# Minibinder variants against a Ralstonia Sel1 repeat protein

The target, a Sel1 repeat family protein from Ralstonia: MSSCVSGSKATDPIEQAWQLVDNGDIRKAYELLAPLLAEGVPAAEFLYSRFSFSDVESIDQFEARSIRLLRSASAAGYAPALHALAVHYDMGDVVNRDPCEASRLFRAAAEAGHPKAMLAHGLDLFYGSNGMVKNEERGLFLVGRAADEGVEGAQEVFERVSAFMRKQ

The starting 67-residue minibinder: MTRDELKALMLSLAERYSYRGLLIFIIREAAEAYEAEGNTDAEEVVEEVRAVVKESFRLKRLNGEER

Co-folded model of the target and the binder:
């Protein structure tokens, strides 16, 4: 298992693997990930959930592997996996649509620091939707946090939600 | 507004705002405005938009364009 202190970009295999994927070098990325996947490292599981080798697996096999890896990384509390899995349930993509399960996962991802999940969870709290107990103040705070983190469109949402509260 | 105008608006917003959480908010807001005009089929339009967005997300994911 890679040490959590191997944070140097030049020596961090997770960061190197992302760079390779960004450049289309997915076979080299997999070579870096393979030992980490064997150890169940959540960041490696998430990364490998994002690409496939079409000459090795079908679309169905890729989707099944992807969901399995996202579930494993989510169980470890890995924020990007929690957010990605939440989106699958929110849309009904690969899994049966379940907006309440999506909301629980968005909450967990937001609590783990995922900025896009802060927006999603904040809106569920603001409206009391998808199984969340309504909490307008906490909801607005999280929407504002997402805006502060630079989530696209979150500042506009913050302004609209703030205006709605003042009219009430 | 008409049903087709609502669907086009929602799809336009979905294209402009790629973040899923924001998409949910914007779709809900547009549906509420449409319903306030006395319309009763907003839920059907929301589901049609969701299906289009889901397929777009799925294709991006399968093509390695989603991070």
């Amino acid at each position: 298992m890679s040490s959590c202190v191997s944070g140097s970009k030049a020596t961090d295999p997770i960061e190197q693997a992302w760079q390779l994927v960004d450049n289309g070098d997915i076979r080299k990325a997999y070579e870096l990930l393979a030992p980490l996947l064997a150890e169940g490292v959540p960041a490696a599981e998430f990364l490998y959930s994002r690409f496939s080798f079409s000459d090795v697996e079908s679309i169905d096999q890729f989707e099944a592997r992807s969901i399995r890896l996202l579930r494993s990384a989510s169980a470890a509390g890995y924020a990007p996996a929690l957010h990605a899995l939440a989106v699958h349930y929110d849309m009904g993509d690969v899994v049966n649509r379940d907006p309440c399960e999506a909301s629980r996962l968005f909450r967990a991802a937001a609590e783990a620091g995922h900025p896009k999940a802060m927006l999603a969870h904040g809106l569920d709290l603001f409206y009391g939707s998808n199984g969340m107990v309504k909490n307008e103040e906490r909801g607005l705070f999280l929407v504002g946090r997402a805006a502060d983190e630079g989530v696209e469109g979150a500042q506009e949402v913050f302004e609209r939600v703030s205006a709605f509260m003042r009219k009430q | 507004m008409t049903r087709d105008e609502l669907k086009a608006l929602m799809l336009s917003l979905a294209e402009r705002y790629s973040y899923r959480g924001l998409l949910i908010f914007i779709i809900r807001e547009a549906a509420e405005a449409y319903e306030a005009e006395g319309n009763t089929d907003a839920e059907e339009v929301v589901e049609e938009v969701r299906a289009v967005v889901k397929e777009s997300f799925r294709l991006k994911r399968l093509n390695g364009e989603e991070r």

The target site is mostly helical. It has hydrophobic patches around Val87 and Met91 and around Leu123 and Val157, among acidic residues such as Glu63, Asp90 and Asp93 and basic ones such as Lys116 and Arg160.

All structures and outcomes here come from computation, and none has been checked by experiment. Each step mutates the best design so far, the incumbent, and is compared with it.

## Y19M+F57E

What happens when the binder's loop residue Tyr19 becomes methionine and Phe57, in helix 3, becomes glutamate?

Prediction: The modelled interaction gets weaker. Tyr19 rests on target Lys116, Leu119 and Val151, and Phe57 on target Val87. The variant cannot be placed reliably, so neither mutation can be singled out.

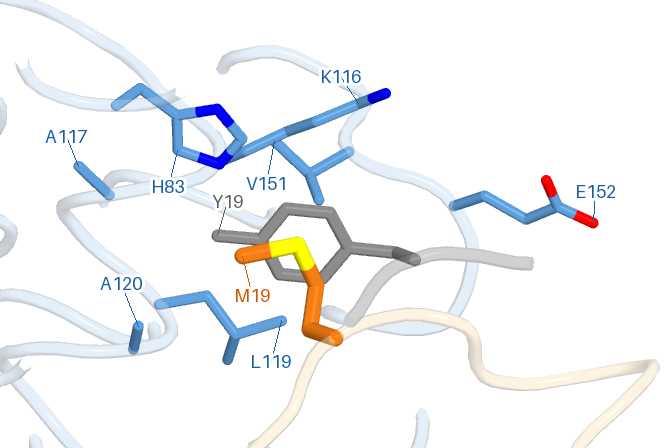
Y19M near target Lys116, Leu119 and Val151, with the old side chain gray, the new one orange and the target's residues blue. Throughout, dashed lines are the polar contacts of just the one model drawn; some don't hold up in repeat predictions, and the text doesn't count them.

## R58M

Can methionine stand in for Arg58 in helix 3?

Prediction: Predicted binding is greatly reduced. Arg58 forms a salt bridge with target Glu63, which uncharged methionine cannot make. That loss is the likely cause, though the variant's placement is uncertain.

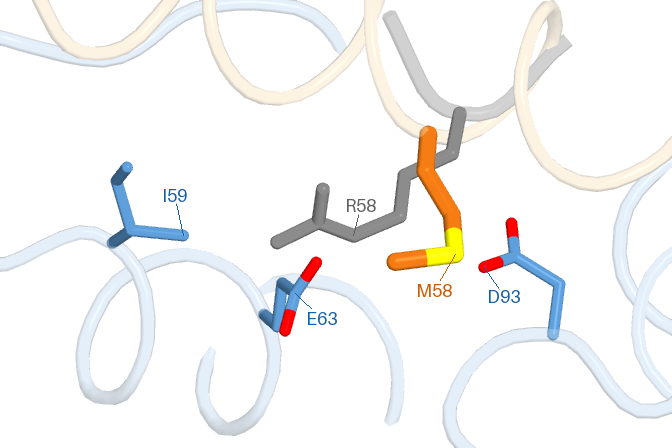
R58M overlaid on the earlier pose, near target Ile59, Glu63 and Asp93.

## L22Q+R61A

How do glutamine at 22, in helix 2, and alanine at 61, in helix 3, fare?

Prediction: The pair is predicted to be strongly deleterious. Leu22 covers target Gly153 and Val157, while Arg61 bridges target Glu63 and Asp93 and leans on His88. No dependable pose emerges; lost packing, lost charge or both may be responsible.

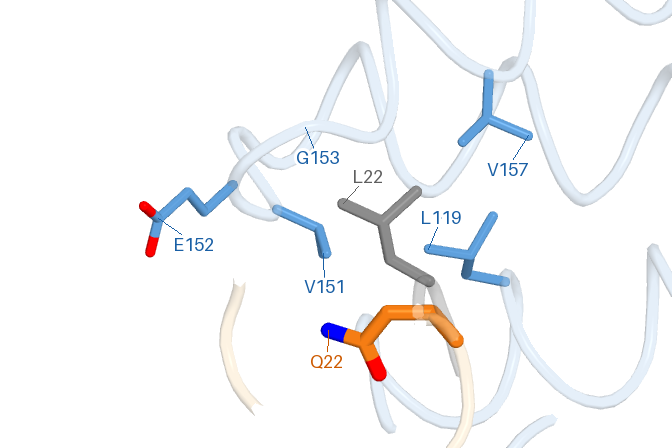
L22Q overlaid on the earlier pose, near target Gly153 and Val157.

## F25W

What does a larger ring do at position 25 in helix 2?

Prediction: Predicted binding is essentially unchanged, and the incumbent stays. Tryptophan keeps phenylalanine's contacts with target Leu123, Tyr127 and Arg160 but loses Val157 and Val161. Binder Glu29 also loses its salt bridge to target Arg160. The extra bulk seems to buy nothing.

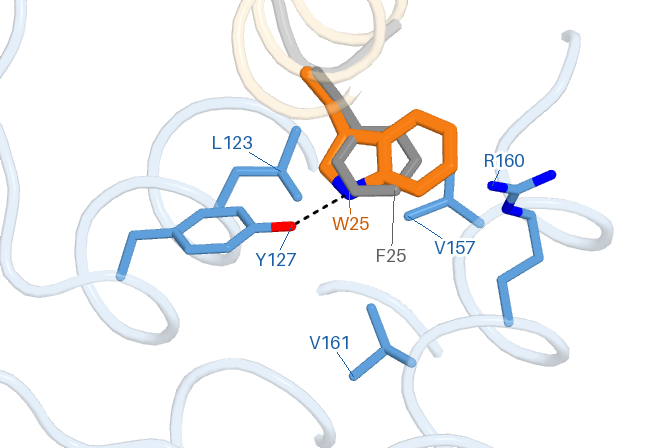
F25W among target Leu123, Tyr127, Val157, Arg160 and Val161.

## V53L+R58Y

What if helix 3 takes leucine at 53 and tyrosine at 58?

Prediction: The modelled interaction gets much weaker. In the incumbent, Val53 touches target Met91 and Arg58 pairs with target Glu63. The new contacts are uncertain, but R58M suggests that losing the arginine could be enough.

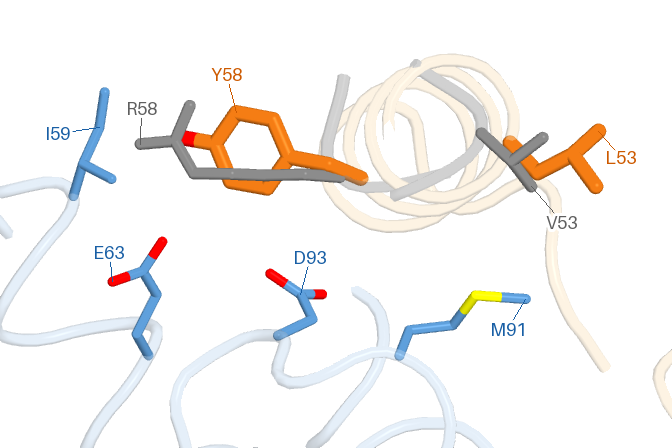
V53L+R58Y near target Glu63 and Met91.

## L22Q+L62V

Can glutamine and valine replace leucines in helices 2 and 3?

Prediction: Predicted binding is reduced. Leu22 lies against target Gly153 and Val157, and Leu62 against target Ile59, Phe62 and Glu63. Polar or shorter side chains may cover these patches less well, but no reliable pose confirms this.

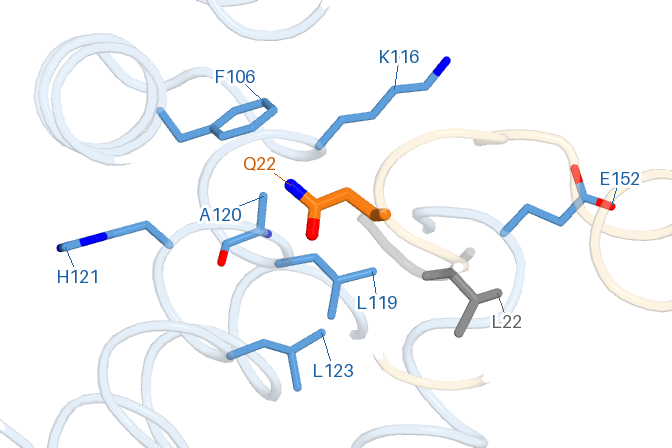
L22Q overlaid on the earlier pose, near target Lys116, Leu119 and Leu123.

## Y19N

How does a small polar residue fare at loop position 19?

Prediction: The modelled interaction gets stronger, and this variant replaces the start as incumbent. Asn19 keeps tyrosine's contact with target Lys116, gives up Leu119 and Val151, and hydrogen-bonds to the backbone of Glu152. Binder Arg20 also reaches target Asp90. A compact polar group may suit these charged surroundings.

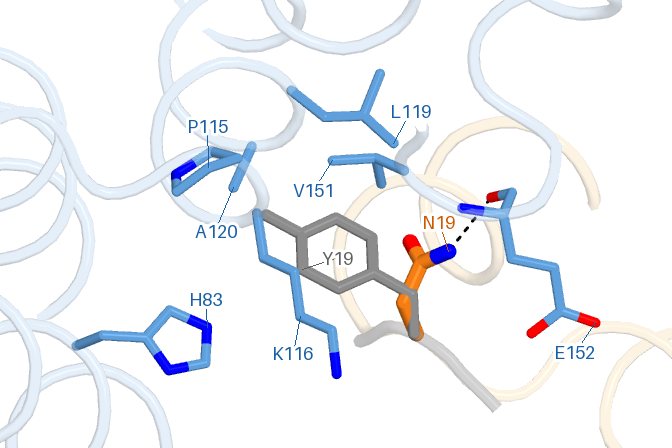
Y19N near target Lys116, Val151 and Glu152.

## F57V

What follows from shrinking Phe57 in helix 3 to valine?

Prediction: The mutation is predicted to be deleterious. Phe57 now rests on target Met91, whereas valine only grazes Asp93. Binder Val53 regains Met91, but valine seems too short at 57.

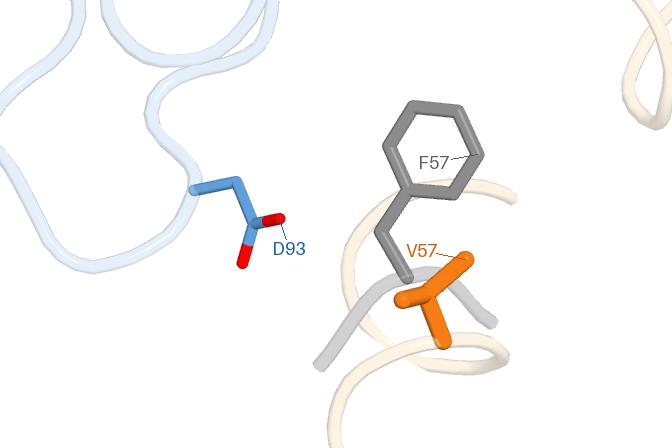
F57V near target Asp93, with the old binder overlaid on the new pose.

## I26F

What does an aromatic ring do at position 26 in helix 2?

Prediction: Predicted binding is improved, and Phe26 is carried forward. Isoleucine makes no lasting contact, while phenylalanine reaches target Glu156, Val157 and Arg160. The added packing apparently outweighs the loss of binder Asn19's hydrogen bond.

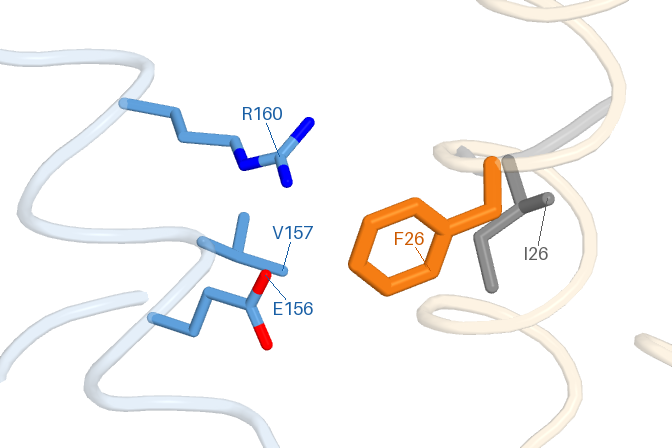
I26F beside target Glu156, Val157 and Arg160.

## F57Y+R67E

What if Phe57 gains a hydroxyl and the binder's last residue reverses its charge?

Prediction: The pair is predicted to be neutral and is not kept. Tyr57 extends the ring's contact from target Val87 to Met91 and Asp93 as well. Position 67 leaves target Trp18 and Asp22 for a salt bridge with Lys116. Gains and losses may cancel.

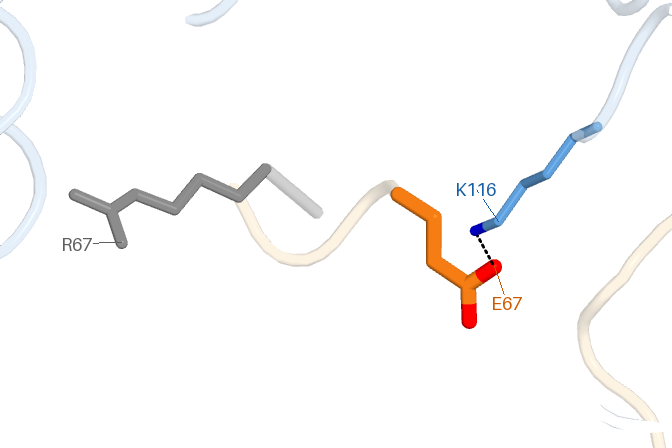
R67E near target Lys116, with the old binder overlaid on the new pose.

## N19D+I24K

How do an acid in the loop and a base in helix 2 fare?

Prediction: Together they are predicted to be beneficial, and both join the incumbent. Asp19 touches target Lys116 as asparagine does. Where Ile24 has no steady partner, Lys24 forms a salt bridge with target Asp90. That is a plausible contributor, but neither mutation is tested alone.

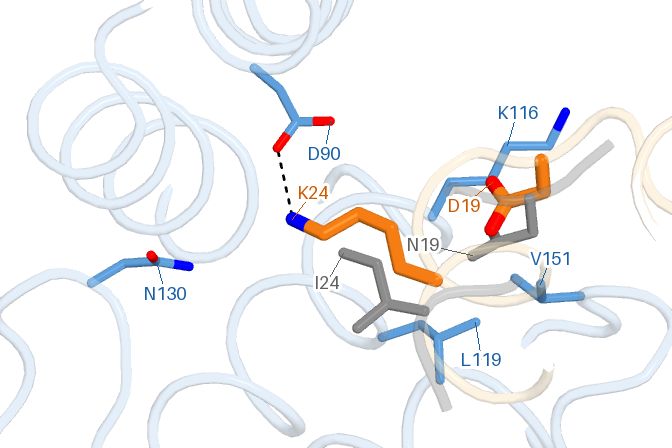
N19D+I24K near target Asp90 and Lys116.

## D19N+F57R

What if position 19 returns to asparagine while 57 becomes arginine?

Prediction: The modelled interaction stays about as strong, so the incumbent stands. Position 19 still touches target Lys116. Arg57 trades packing on target Val87 and Met91 for a salt bridge with Asp93, perhaps an even exchange.

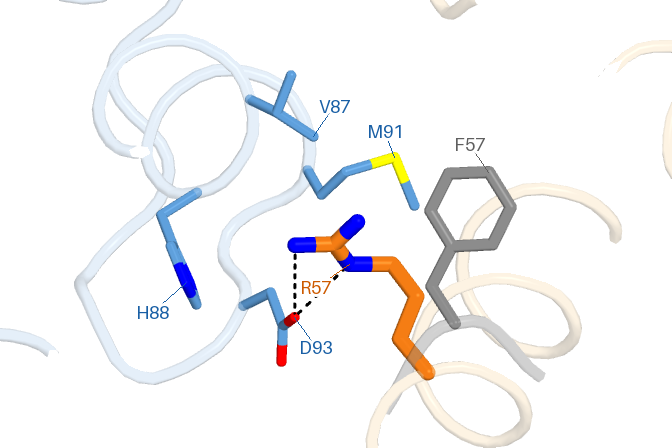
F57R near target Val87, Met91 and Asp93.

## F25E

Can glutamate take the place of Phe25 in helix 2?

Prediction: Predicted binding is sharply reduced. Glu25 keeps the ring's contacts with target Leu123 and Val157 and hydrogen-bonds to Tyr127, but loses Arg160 and Val161. Placing a charge on this hydrophobic patch probably costs more than the hydrogen bond returns.

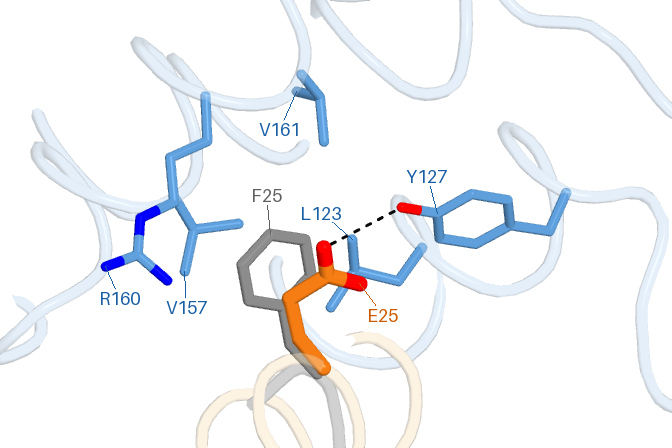
F25E among target Leu123, Tyr127 and Val157.

## R61S

What does serine do in place of Arg61 in helix 3?

Prediction: The modelled interaction gets far weaker. Salt bridges to target Glu63 and Asp93 vanish, along with packing on His88, and serine merely brushes Phe62. Binder Arg67 also loses target Trp18 and Asp22, suggesting that Arg61 anchors this end of the binder.

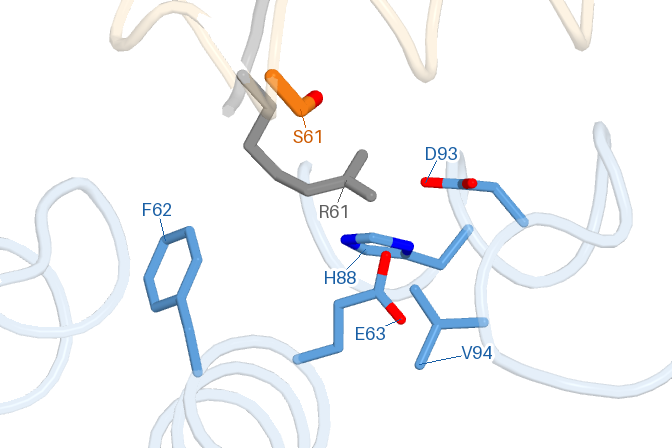
R61S near target Phe62, Glu63, His88 and Asp93.

## R50Y+K54I

What if two basic residues in helix 3 become tyrosine and isoleucine?

Prediction: The pair is predicted to be deleterious. Tyr50 removes a positive charge beside target Arg97, but also a hydrogen bond to the backbone of Met91. Ile54 keeps lysine's contacts with target Met91 and Asp93 and adds Gly92. Farther away, binder Phe26 loses its packing, which may contribute.

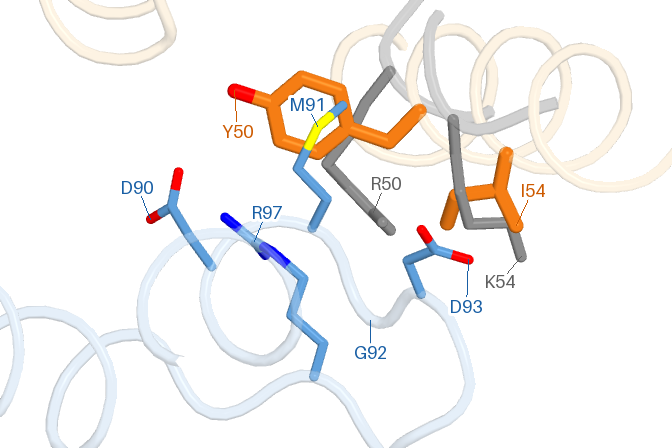
R50Y+K54I near target Met91, Asp93 and Arg97.

## R61K+R67K

Can lysines replace the arginines at binder positions 61 and 67?

Prediction: Predicted binding is reduced. Lys61 holds target Asp93 but not Glu63 or His88, and Lys67 lets go of target Trp18 and Asp22. With charge preserved, arginine's reach and broad tip seem to matter at one or both positions.

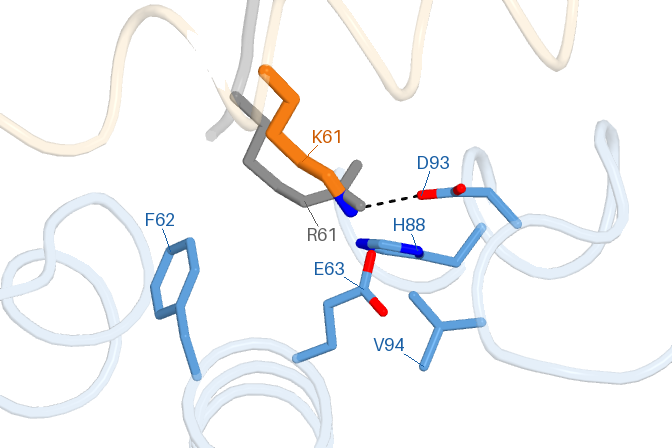
R61K near target Glu63, His88 and Asp93.

## K24L+R61E

How do leucine at 24 and glutamate at 61 fare?

Prediction: The modelled interaction gets much weaker. Leucine cannot keep Lys24's salt bridge to target Asp90, and glutamate would probably repel Arg61's partners, target Glu63 and Asp93. The variant has no trustworthy pose in which to check this.

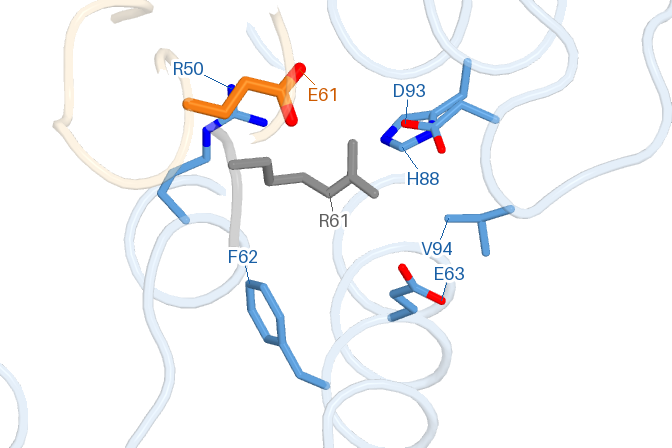
R61E near target Glu63 and Asp93.

## R20W+L22A

What if helix 2 takes tryptophan at 20 and alanine at 22?

Prediction: Predicted binding is improved, and both mutations are kept. Trp20 retains arginine's packing on target Asp90 and Met91, adds Val87, and replaces the Asp90 salt bridge with a hydrogen bond. Ala22 keeps target Gly153 but loses Leu119, while binder Arg16 and Tyr17 engage target Glu156. The region may settle more snugly, though each mutation's share is unknown.

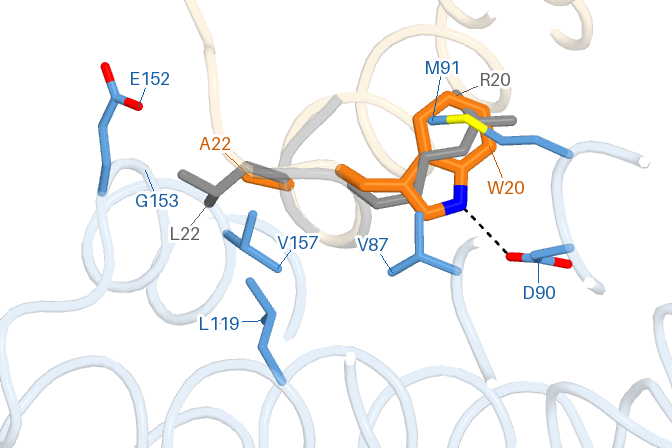
R20W+L22A near target Val87, Asp90, Met91 and Gly153.

## L59Q

What does glutamine do in place of Leu59 in helix 3?

Prediction: The mutation is predicted to be neutral and is not adopted. Neither side chain makes steady contact with the target, which probably explains why.

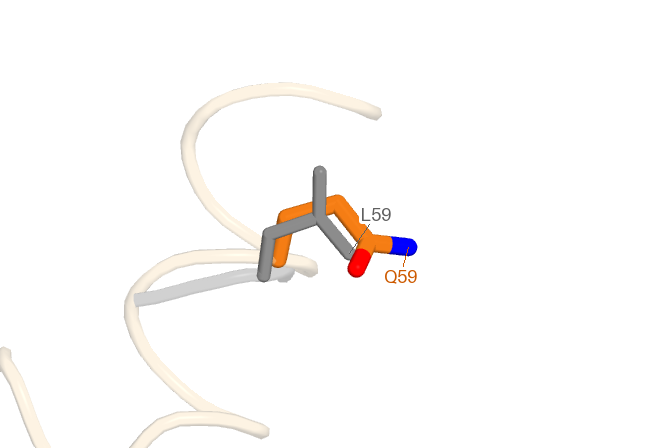
L59Q, with no target residue close enough to be drawn.

## What does this target want from a binder?

The best design carries Y19D+R20W+L22A+I24K+I26F. Its interface is modelled with confidence, and predicted binding is greatly improved over the start.

Its sequence: MTRDELKALMLSLAERYSDWGALKFFIREAAEAYEAEGNTDAEEVVEEVRAVVKESFRLKRLNGEER

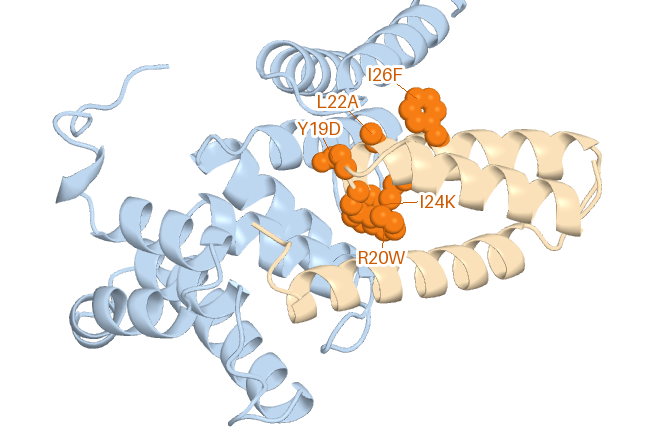
The final complex, with the target pale blue, the binder pale orange and side chains that differ from the start as orange spheres.

On helix 3, the predictions favor arginines at 58 and 61, facing target Glu63 and Asp93. Position 57 seems to need reach: phenylalanine serves, and tyrosine and arginine are tolerated within paired mutations.

On helix 2, they favor aromatic rings at 25 and 26, over the target surface around Leu123, Val157 and Arg160. They also favor Trp20 together with a small Ala22, and a short polar residue at loop position 19 alongside Lys24, which pairs with target Asp90.

The predictions argue against removing either helix 3 arginine at 58 or 61, putting an acid at 25, or shortening 57 to valine.